The starting design is a nanobody that lies across a mostly helical face of its target, a carrier domain-containing protein from Gemmatimonadota. All structures and binding outcomes here come from computation, not measurement.

Target: MAGTESRLRALINEHLDLGREPSLDGGFAESGVSSVDAVAFMRIVEREFDVSIPPEDCGKIATFGELVAHLDSKIG

Starting nanobody: QLQLVESGGGLVQAGGSLRLSCTASGSAHVMGWFRQGPGKEREFVAVIEVRSGSTYYVDSVKGRFTISRDNAKNTLYLQMNSLKSEDTAVYYCAAFTEKGFWFDYWGKGTRVTVSS

The predicted pose of the binder on its target:
Amino acid sequence: MAGTESRLRALINEHLDLGREPSLDGGFAESGVSSVDAVAFMRIVEREFDVSIPPEDCGKIATFGELVAHLDSKIG
Amino acid sequence: QLQLVESGGGLVQAGGSLRLSCTASGSAHVMGWFRQGPGKEREFVAVIEVRSGSTYYVDSVKGRFTISRDNAKNTLYLQMNSLKSEDTAVYYCAAFTEKGFWFDYWGKGTRVTVSS
Repeated sequence: MAGTESRLRALINEHLDLGREPSLDGGFAESGVSSVDAVAFMRIVEREFDVSIPPEDCGKIATFGELVAHLDSKIG
Repeated sequence: QLQLVESGGGLVQAGGSLRLSCTASGSAHVMGWFRQGPGKEREFVAVIEVRSGSTYYVDSVKGRFTISRDNAKNTLYLQMNSLKSEDTAVYYCAAFTEKGFWFDYWGKGTRVTVSS
């Protein structure tokens, strides 16, 4: 199974489709993603990884790199 | 400091309708509704971007719930139609400002109970 970072990058490519090239040190705003699209993307992430990300956890995640770390903690 | 106050919760029969309101004390970039059912984690319901009016809904409420906003009154609404027992929850208004990344401001919630 592909690693968490690789899987997340695939979702970014498929569902967020540009603006600026996303960097794991940046978040949705730095990548030019609208706030509604960011909310929608987090629902897609939950579905892909079969996890629940409560709103309080989402508020702790400022960058895509932190999202990778959070997802890794959920799967193992 | 943005403050959010919900109202409009109550008891309603399945198939019925209810409209929730949330008054904000200041400007927000994004506002939304979350809910927490008995024994469950708080889950996303709907969101609206204030300037553009763009919306997004969780699949389970599409076609039944409508999020909207009265910009002049700084008030967020959730029109809930065709209610089901599964919609029973405390509903929370939430928001973040342009400098925020994710929902930083939360109301105390308003309880919705759907009886059969």

Numbering is sequential along each chain, with no antibody scheme, and residues belong to the nanobody unless marked as the target's.

The nanobody's third binding loop, CDR3, presents a row of aromatic rings. Phe101 rests against target Phe28, Ile61 and Ala62, Trp102 against target Val39, Met42, Cys58 and Gly59, and Phe103 against target Val39. Phe44, Val47 and Tyr56 follow the target helix from Val36 to Arg43, while Phe34, Arg42 and Trp106 gather around target Pro55. His29 hydrogen-bonds to target Ser35, Glu41 does the same with target Ser52, and Asp59 forms a salt bridge with target Arg47.

Each step makes swaps in the template, the best design so far, and is judged against it.

What do p.Val30Thr and p.Phe101Asp do together?

Prediction: They are expected to strengthen binding, and the variant becomes the template. Threonine resembles valine in shape but has a hydroxyl, and Thr30 hydrogen-bonds to target Ser35. Glu49 also bonds to that serine as His29 lets go. Asp101 gives up the ring's contacts and Trp102 loses target Met42, so the new polar bonds may be outweighing lost packing.

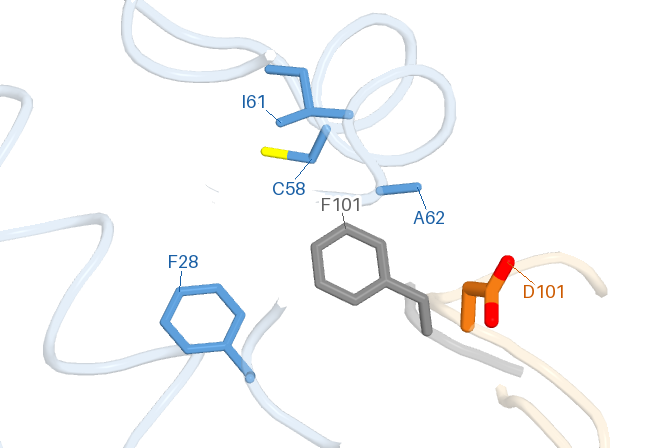
The p.Phe101Asp swap, with the old side chain gray, the new one orange, and target Phe28, Cys58, Ile61 and Ala62 blue. The close-ups each come from a single predicted structure, whose polar contacts are dashed; a bond that most other predictions lack is treated as absent in the text.

How does the template respond to p.Thr30Arg with p.Tyr56Lys?

Prediction: Computed binding is greatly reduced, so neither swap stays. The variant cannot be placed reliably on the target. Long, positive side chains replace both the threonine bonded to target Ser35 and the ring lying against target Ala40 and Arg43, and that arginine may repel Lys56.

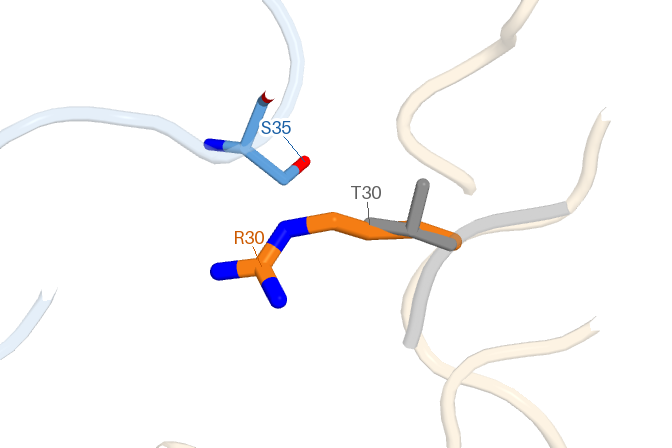
The p.Thr30Arg swap beside target Ser35, with the variant overlaid on the earlier pose.

What comes of p.Phe96Leu and p.Asp101Ile?

Prediction: This variant is predicted to bind better and takes over as template. Where aspartate had no lasting partner, Ile101 nestles against target Phe28 and Ala29, and its backbone hydrogen-bonds to target Ser35. Trp102 gains contacts with target Phe28, Met42 and the backbone of Cys58. Leu96 only grazes target Ser35, Thr30 and Glu49 lose their bonds to it, and Val47 leaves target Val39. Covering the nonpolar patch plausibly pays for these losses, though neither swap is tested alone.

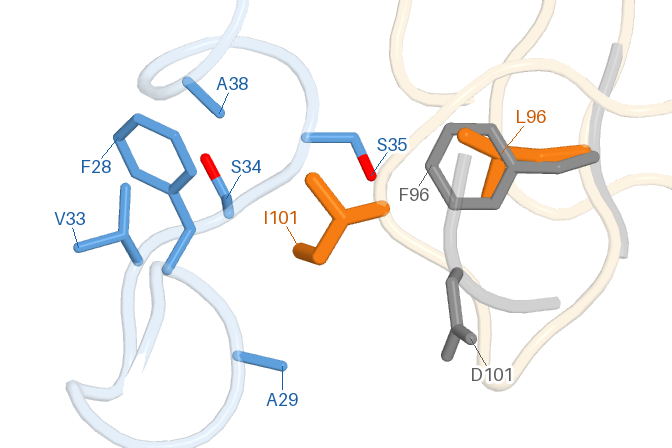
The p.Asp101Ile and p.Phe96Leu swaps near target Phe28, Ala29 and Ser35, with the old binder overlaid on the new pose.

Where does pairing p.Thr30Met with p.Gly100His lead?

Prediction: The pair is predicted to weaken binding sharply and is dropped. In the template, Thr30 touches target Ser35 and the Gly100 backbone hydrogen-bonds to it. Larger residues may crowd this close approach, but there is no dependable model of the variant complex to confirm that.

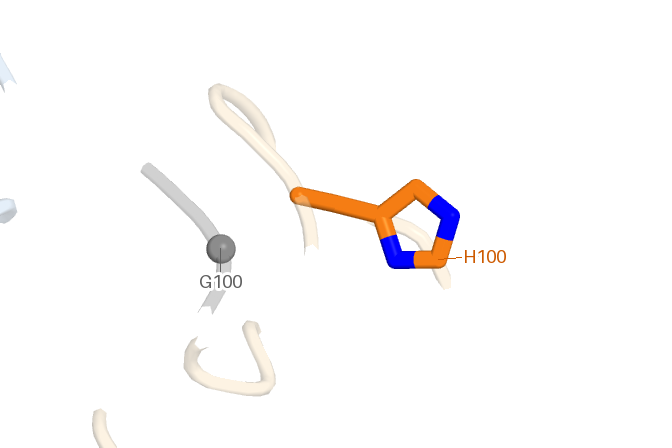
The p.Gly100His swap overlaid on the earlier pose, with no target residue near enough to draw.

What about p.Tyr56Phe alongside p.Ile101Gln?

Prediction: Modelled binding is reduced, and the template stands. Gln101 merely brushes target Ala29, losing isoleucine's packing and backbone hydrogen bond, while Phe56 keeps target Ala40 but loses target Arg43. Thr30 regains its bond to target Ser35 and Val47 its contact with target Val39. A polar amide probably suits the patch around target Phe28 less well than isoleucine does, although either swap could contribute.

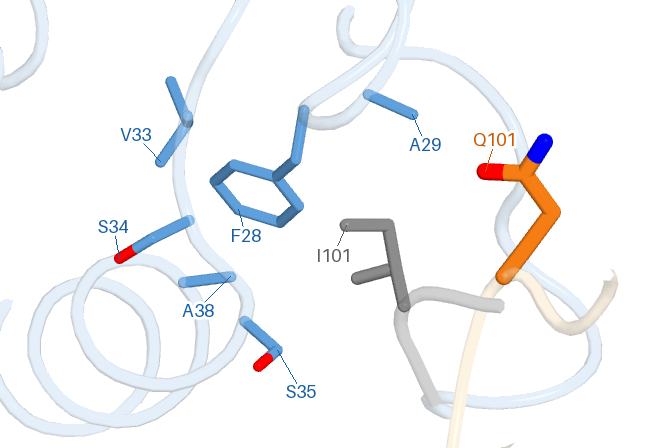
The p.Ile101Gln swap near target Phe28, Ala29, Ser35 and Ala38.

How do p.Ile48Met and p.Tyr56Leu fare?

Prediction: The variant is expected to bind worse and is set aside. Its position on the target is uncertain. Ile48 only skims target Val36 in the template, so methionine may act through the nanobody's own core. Leucine, meanwhile, lacks the flat face that Tyr56 offers target Ala40 and Arg43.

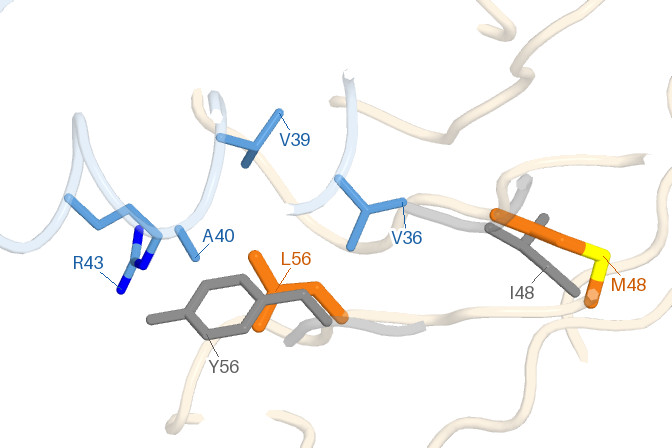
The p.Tyr56Leu and p.Ile48Met swaps with target Val36, Val39, Ala40 and Arg43.

What happens with p.Ser54Val and p.Trp102Val?

Prediction: Computed binding is essentially unchanged, and the template is kept. Trp102 spans target Phe28, Ala38, Met42, Cys58 and Gly59 and hydrogen-bonds to the target backbone at Cys58 and Ile61. Val102 retains only target Gly59. However, Ile101 trades target Ala29 for target Ala38, Met42 and Cys58, and Val54 settles against target Val36. These gains appear to offset the missing ring.

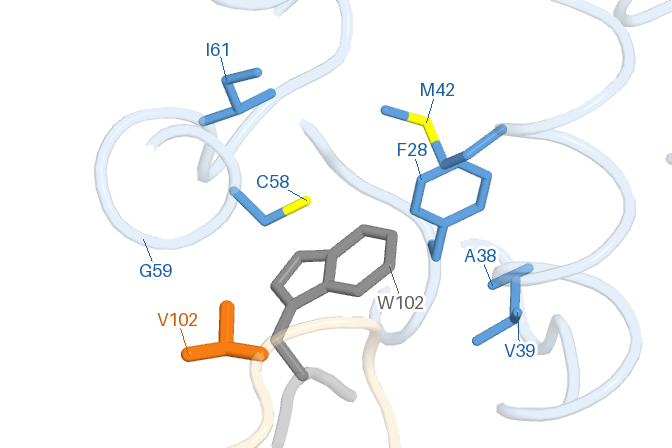
The p.Trp102Val swap among target Phe28, Ala38, Met42, Cys58, Gly59 and Ile61.

What does p.Trp102Tyr do on its own?

Prediction: It is predicted to strengthen binding and joins the template. Tyr102 lies against target Cys58 and Gly59, without tryptophan's hydrogen bonds. Ile101 again leaves target Ala29, reaching target Ala38 and Met42, and Val47 recovers target Val39. Tyrosine may be small enough to admit its neighbor to the hydrophobic patch while covering more of the rim than valine can.

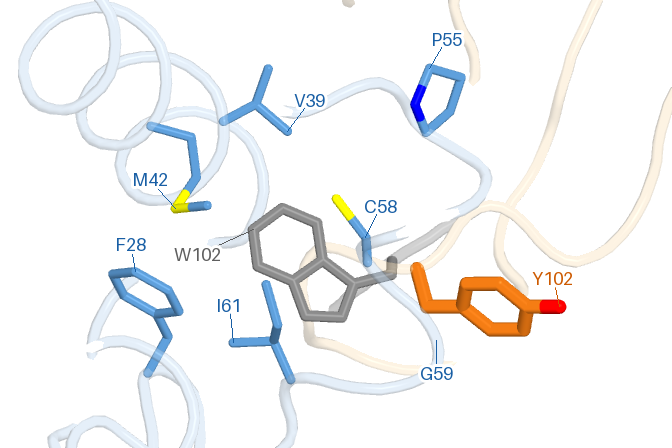
The p.Trp102Tyr swap with target Phe28, Met42, Cys58 and Gly59.

What follows from combining p.His29Gln, p.Thr55Tyr and p.Leu96Tyr?

Prediction: Expected binding drops steeply, and all three swaps are discarded. No trustworthy bound arrangement emerges. In the template, Leu96 sits against target Ser35, while His29 and Thr55 make only glancing contact. The two tyrosines may be too bulky, but the step cannot separate the causes.

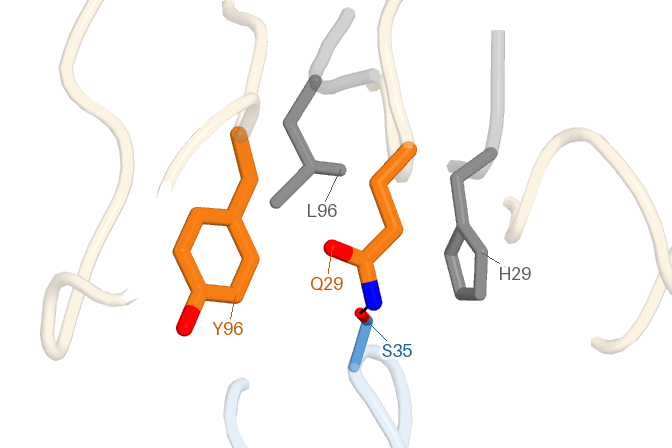
The p.Leu96Tyr and p.His29Gln swaps around target Ser35.

How does a step with p.Val47Phe and p.Thr55Trp turn out?

Prediction: This design is predicted to bind far worse, leaving the template in place. Val47 already fits against target Val36 and Val39, with Thr55 at the fringe of target Val36. Large rings could hold the helix away, although the complex is too uncertain to show it.

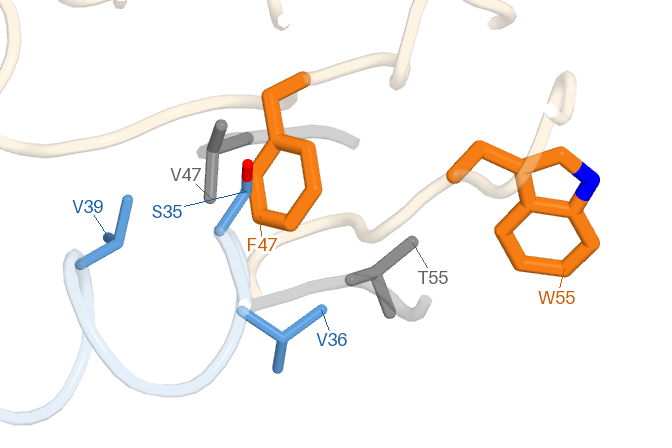
The p.Val47Phe and p.Thr55Trp swaps facing target Ser35, Val36 and Val39.

What is the effect of p.Ile101Val plus p.Phe103Ser?

Prediction: The swaps are expected to weaken binding greatly and are not kept. The template's Ile101 reaches target Phe28, Ala38, Met42 and Cys58, and Phe103 covers target Val39. Trimming both removes hydrophobic surface from the middle of the interface, which may be why the variant finds no convincing placement.

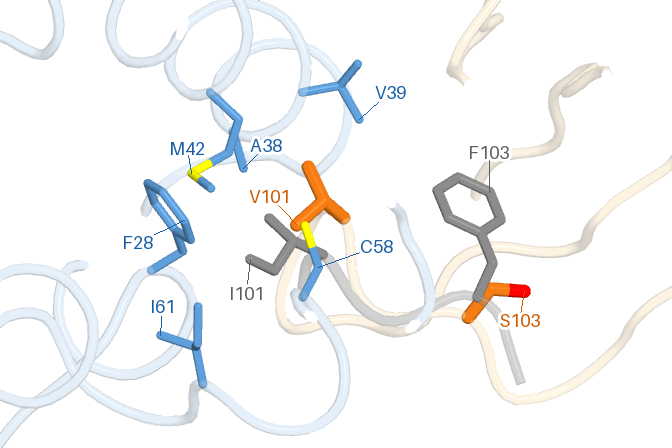
The p.Ile101Val and p.Phe103Ser swaps with target Phe28, Ala38, Val39, Met42 and Cys58.

What if p.Ser54Asp accompanies p.Tyr102Trp?

Prediction: Modelled binding is reduced, so Ser54 and Tyr102 remain. Asp54, like serine, hardly reaches target Val36. Tryptophan recovers target Phe28 and Met42 and its hydrogen bonds to the target backbone, but Ile101 loses target Cys58. This fits the idea that positions 101 and 102 compete for space, though the added charge may matter too.

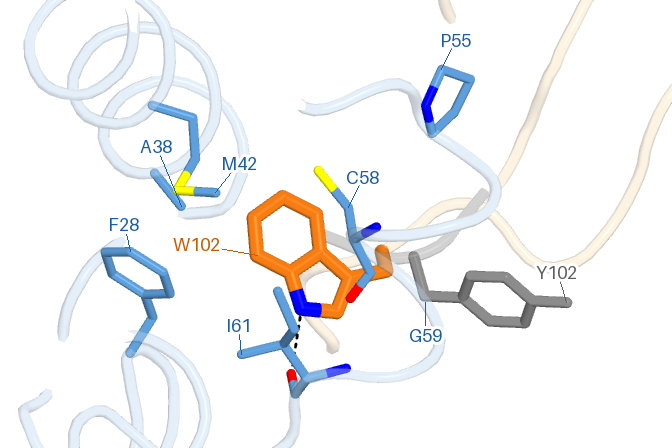
The p.Tyr102Trp swap among target Phe28, Met42, Cys58, Gly59 and Ile61.

How do p.Val47Thr and p.Phe103Tyr affect the design?

Prediction: It is predicted to bind much worse, and neither swap is adopted. Each puts a hydroxyl on a side chain that touches target Val39 in the template. Burying a hydroxyl without a hydrogen-bond partner is costly, which offers a possible explanation in the absence of a reliable pose.

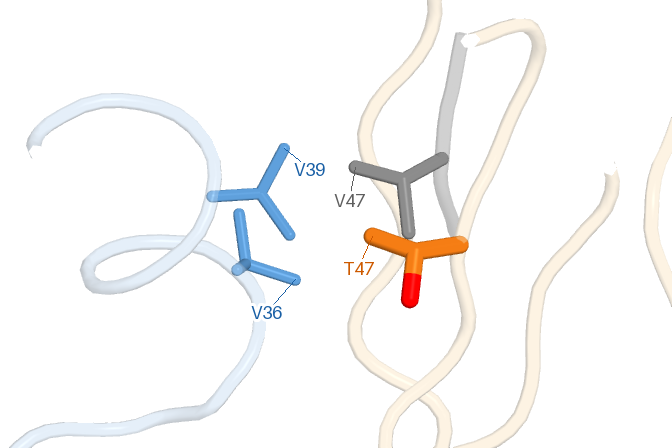
The p.Val47Thr swap beside target Val36 and Val39.

What results from p.Ser54His, p.Tyr56Phe and p.Lys99Gly?

Prediction: Computed binding is improved, and all three enter the template. His54 stays at the edge of target Val36, Gly99 only skirts target Ala29 and Ser35, and Phe56 keeps both target Ala40 and Arg43, suggesting that tyrosine's hydroxyl is dispensable. Ile101 picks up target Val39 as Val47 releases it. These small shifts do not clearly explain the gain.

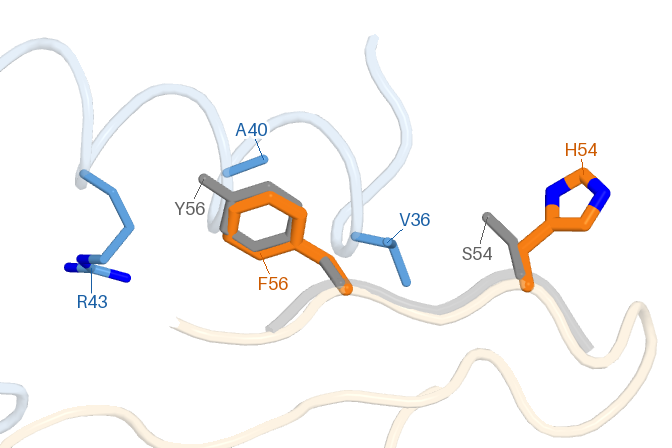
The p.Tyr56Phe and p.Ser54His swaps along target Val36, Ala40 and Arg43.

Where do p.Gly100Glu and p.Tyr102Glu take the template?

Prediction: They are predicted to weaken binding severely and are left behind. Glu100 loses glycine's backbone hydrogen bond to target Ser35, and Glu102 holds target Gly59 but not target Cys58. The template's salt bridge from Arg42 to target Glu56 also goes, as does the contact between Ile101 and target Val39. Two carboxylates probably sit poorly beside this nonpolar patch.

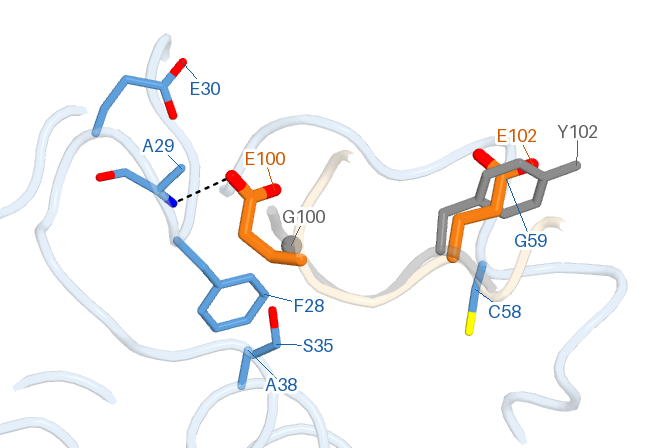
The p.Gly100Glu and p.Tyr102Glu swaps with target Phe28, Ser35, Cys58 and Gly59.

What do p.Ala28Pro and p.Asp104Pro change?

Prediction: The variant is expected to bind better and becomes the template. Neither position has a persistent target contact before or after, but Ile101 now also reaches target Ile61. Proline restricts the backbone and may help hold the loops in their bound shape, an indirect effect that contacts alone cannot establish.

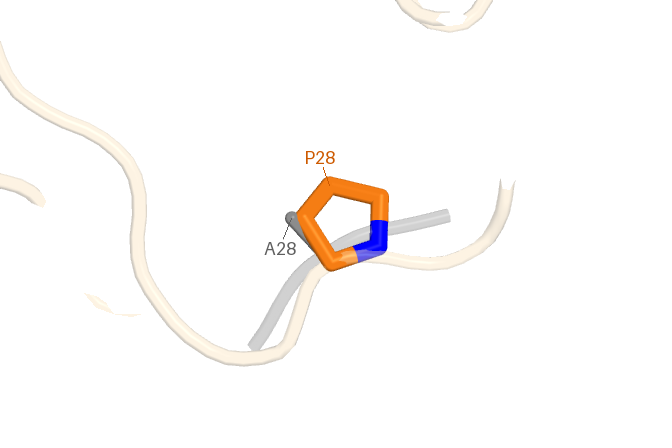
The p.Ala28Pro swap, with no target residue close enough to show.

How does p.Phe56Ala play out with p.Gly100Asp?

Prediction: Modelled binding is strongly reduced, and the template stays as it is. Ala56 no longer reaches target Ala40 or Arg43 and only grazes target Val36. Asp100 loses the backbone bond to target Ser35, and Arg42 parts from target Glu56. Both swaps remove an interaction, so either could account for the decline.

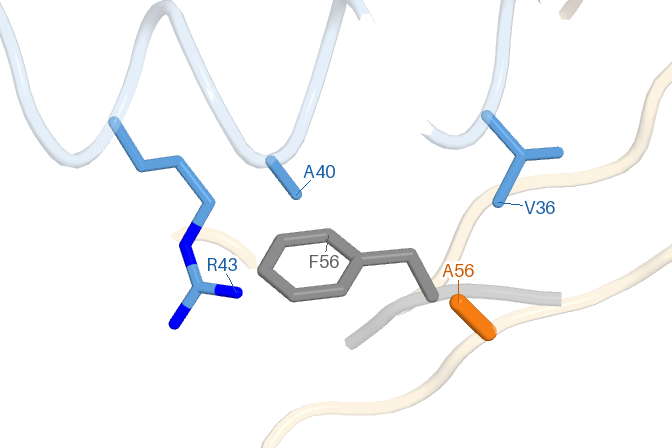
The p.Phe56Ala swap opposite target Val36, Ala40 and Arg43.

What happens when p.Gly100Ala, p.Tyr102Phe and p.Phe103His come together?

Prediction: The combination is predicted to bind far worse and is not carried forward. Phe102 meets target Val39, Met42 and Cys58 and forms a backbone-to-backbone hydrogen bond with target Gly59. His103 touches target Gly59 instead of target Val39, which Val47 regains. Both Ala100 and Leu96 lose their hold on target Ser35. Even a methyl group at position 100 may disturb a turn that relies on glycine's flexibility, though the swap is not isolated.

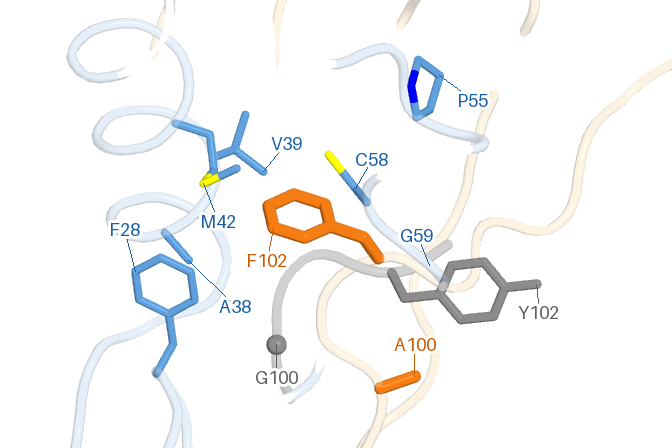
The p.Tyr102Phe and p.Gly100Ala swaps with target Val39, Met42, Cys58 and Gly59.

The best design overall is the template that gained the two prolines, and it is predicted to bind far better than the starting nanobody. It carries p.Ala28Pro, p.Val30Thr, p.Ser54His, p.Tyr56Phe, p.Phe96Leu, p.Lys99Gly, p.Phe101Ile, p.Trp102Tyr and p.Asp104Pro.

Final nanobody: QLQLVESGGGLVQAGGSLRLSCTASGSPHTMGWFRQGPGKEREFVAVIEVRSGHTFYVDSVKGRFTISRDNAKNTLYLQMNSLKSEDTAVYYCAALTEGGIYFPYWGKGTRVTVSS

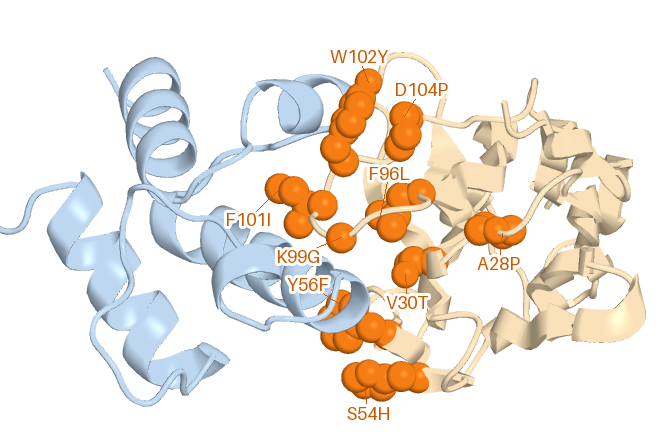
The final complex, with the target pale blue, the nanobody pale orange and side chains that differ from the start as orange spheres.

For this target, the predictions favor a CDR3 whose residues fit around one another. Isoleucine at 101 fills the hydrophobic patch formed by target Phe28, Ala38, Met42, Cys58 and Ile61. Tyrosine at 102 covers target Cys58 and Gly59 and is preferred to tryptophan, despite the larger ring's wider reach. Phenylalanine at 103 covers target Val39. Around target Ser35, the favored arrangement is glycine at 100, bonding through its backbone, with the modestly sized Thr30 and Leu96 alongside.

Along the target helix, the predictions favor a small nonpolar valine at 47 and an aromatic ring at 56. Prolines at 28 and 104 are favored as a pair, without steady contacts of their own. The best design also keeps contacts that no step tests directly: Phe44 against the helix, Phe34, Arg42 and Trp106 around target Pro55, Glu41 bonded to target Ser52, and salt bridges from Arg42 to target Glu56 and from Asp59 to target Arg47.

The warnings are less specific, because they come from combined swaps. Every variant that replaces Val47, Gly100 or Phe103, puts a long side chain at 30 or places a large ring at 55 is predicted to bind far worse, and every one that removes the ring at 56 has reduced predicted binding. The predictions favor keeping bulk away from target Ser35, and keeping polar groups off the side chains that face target Val39.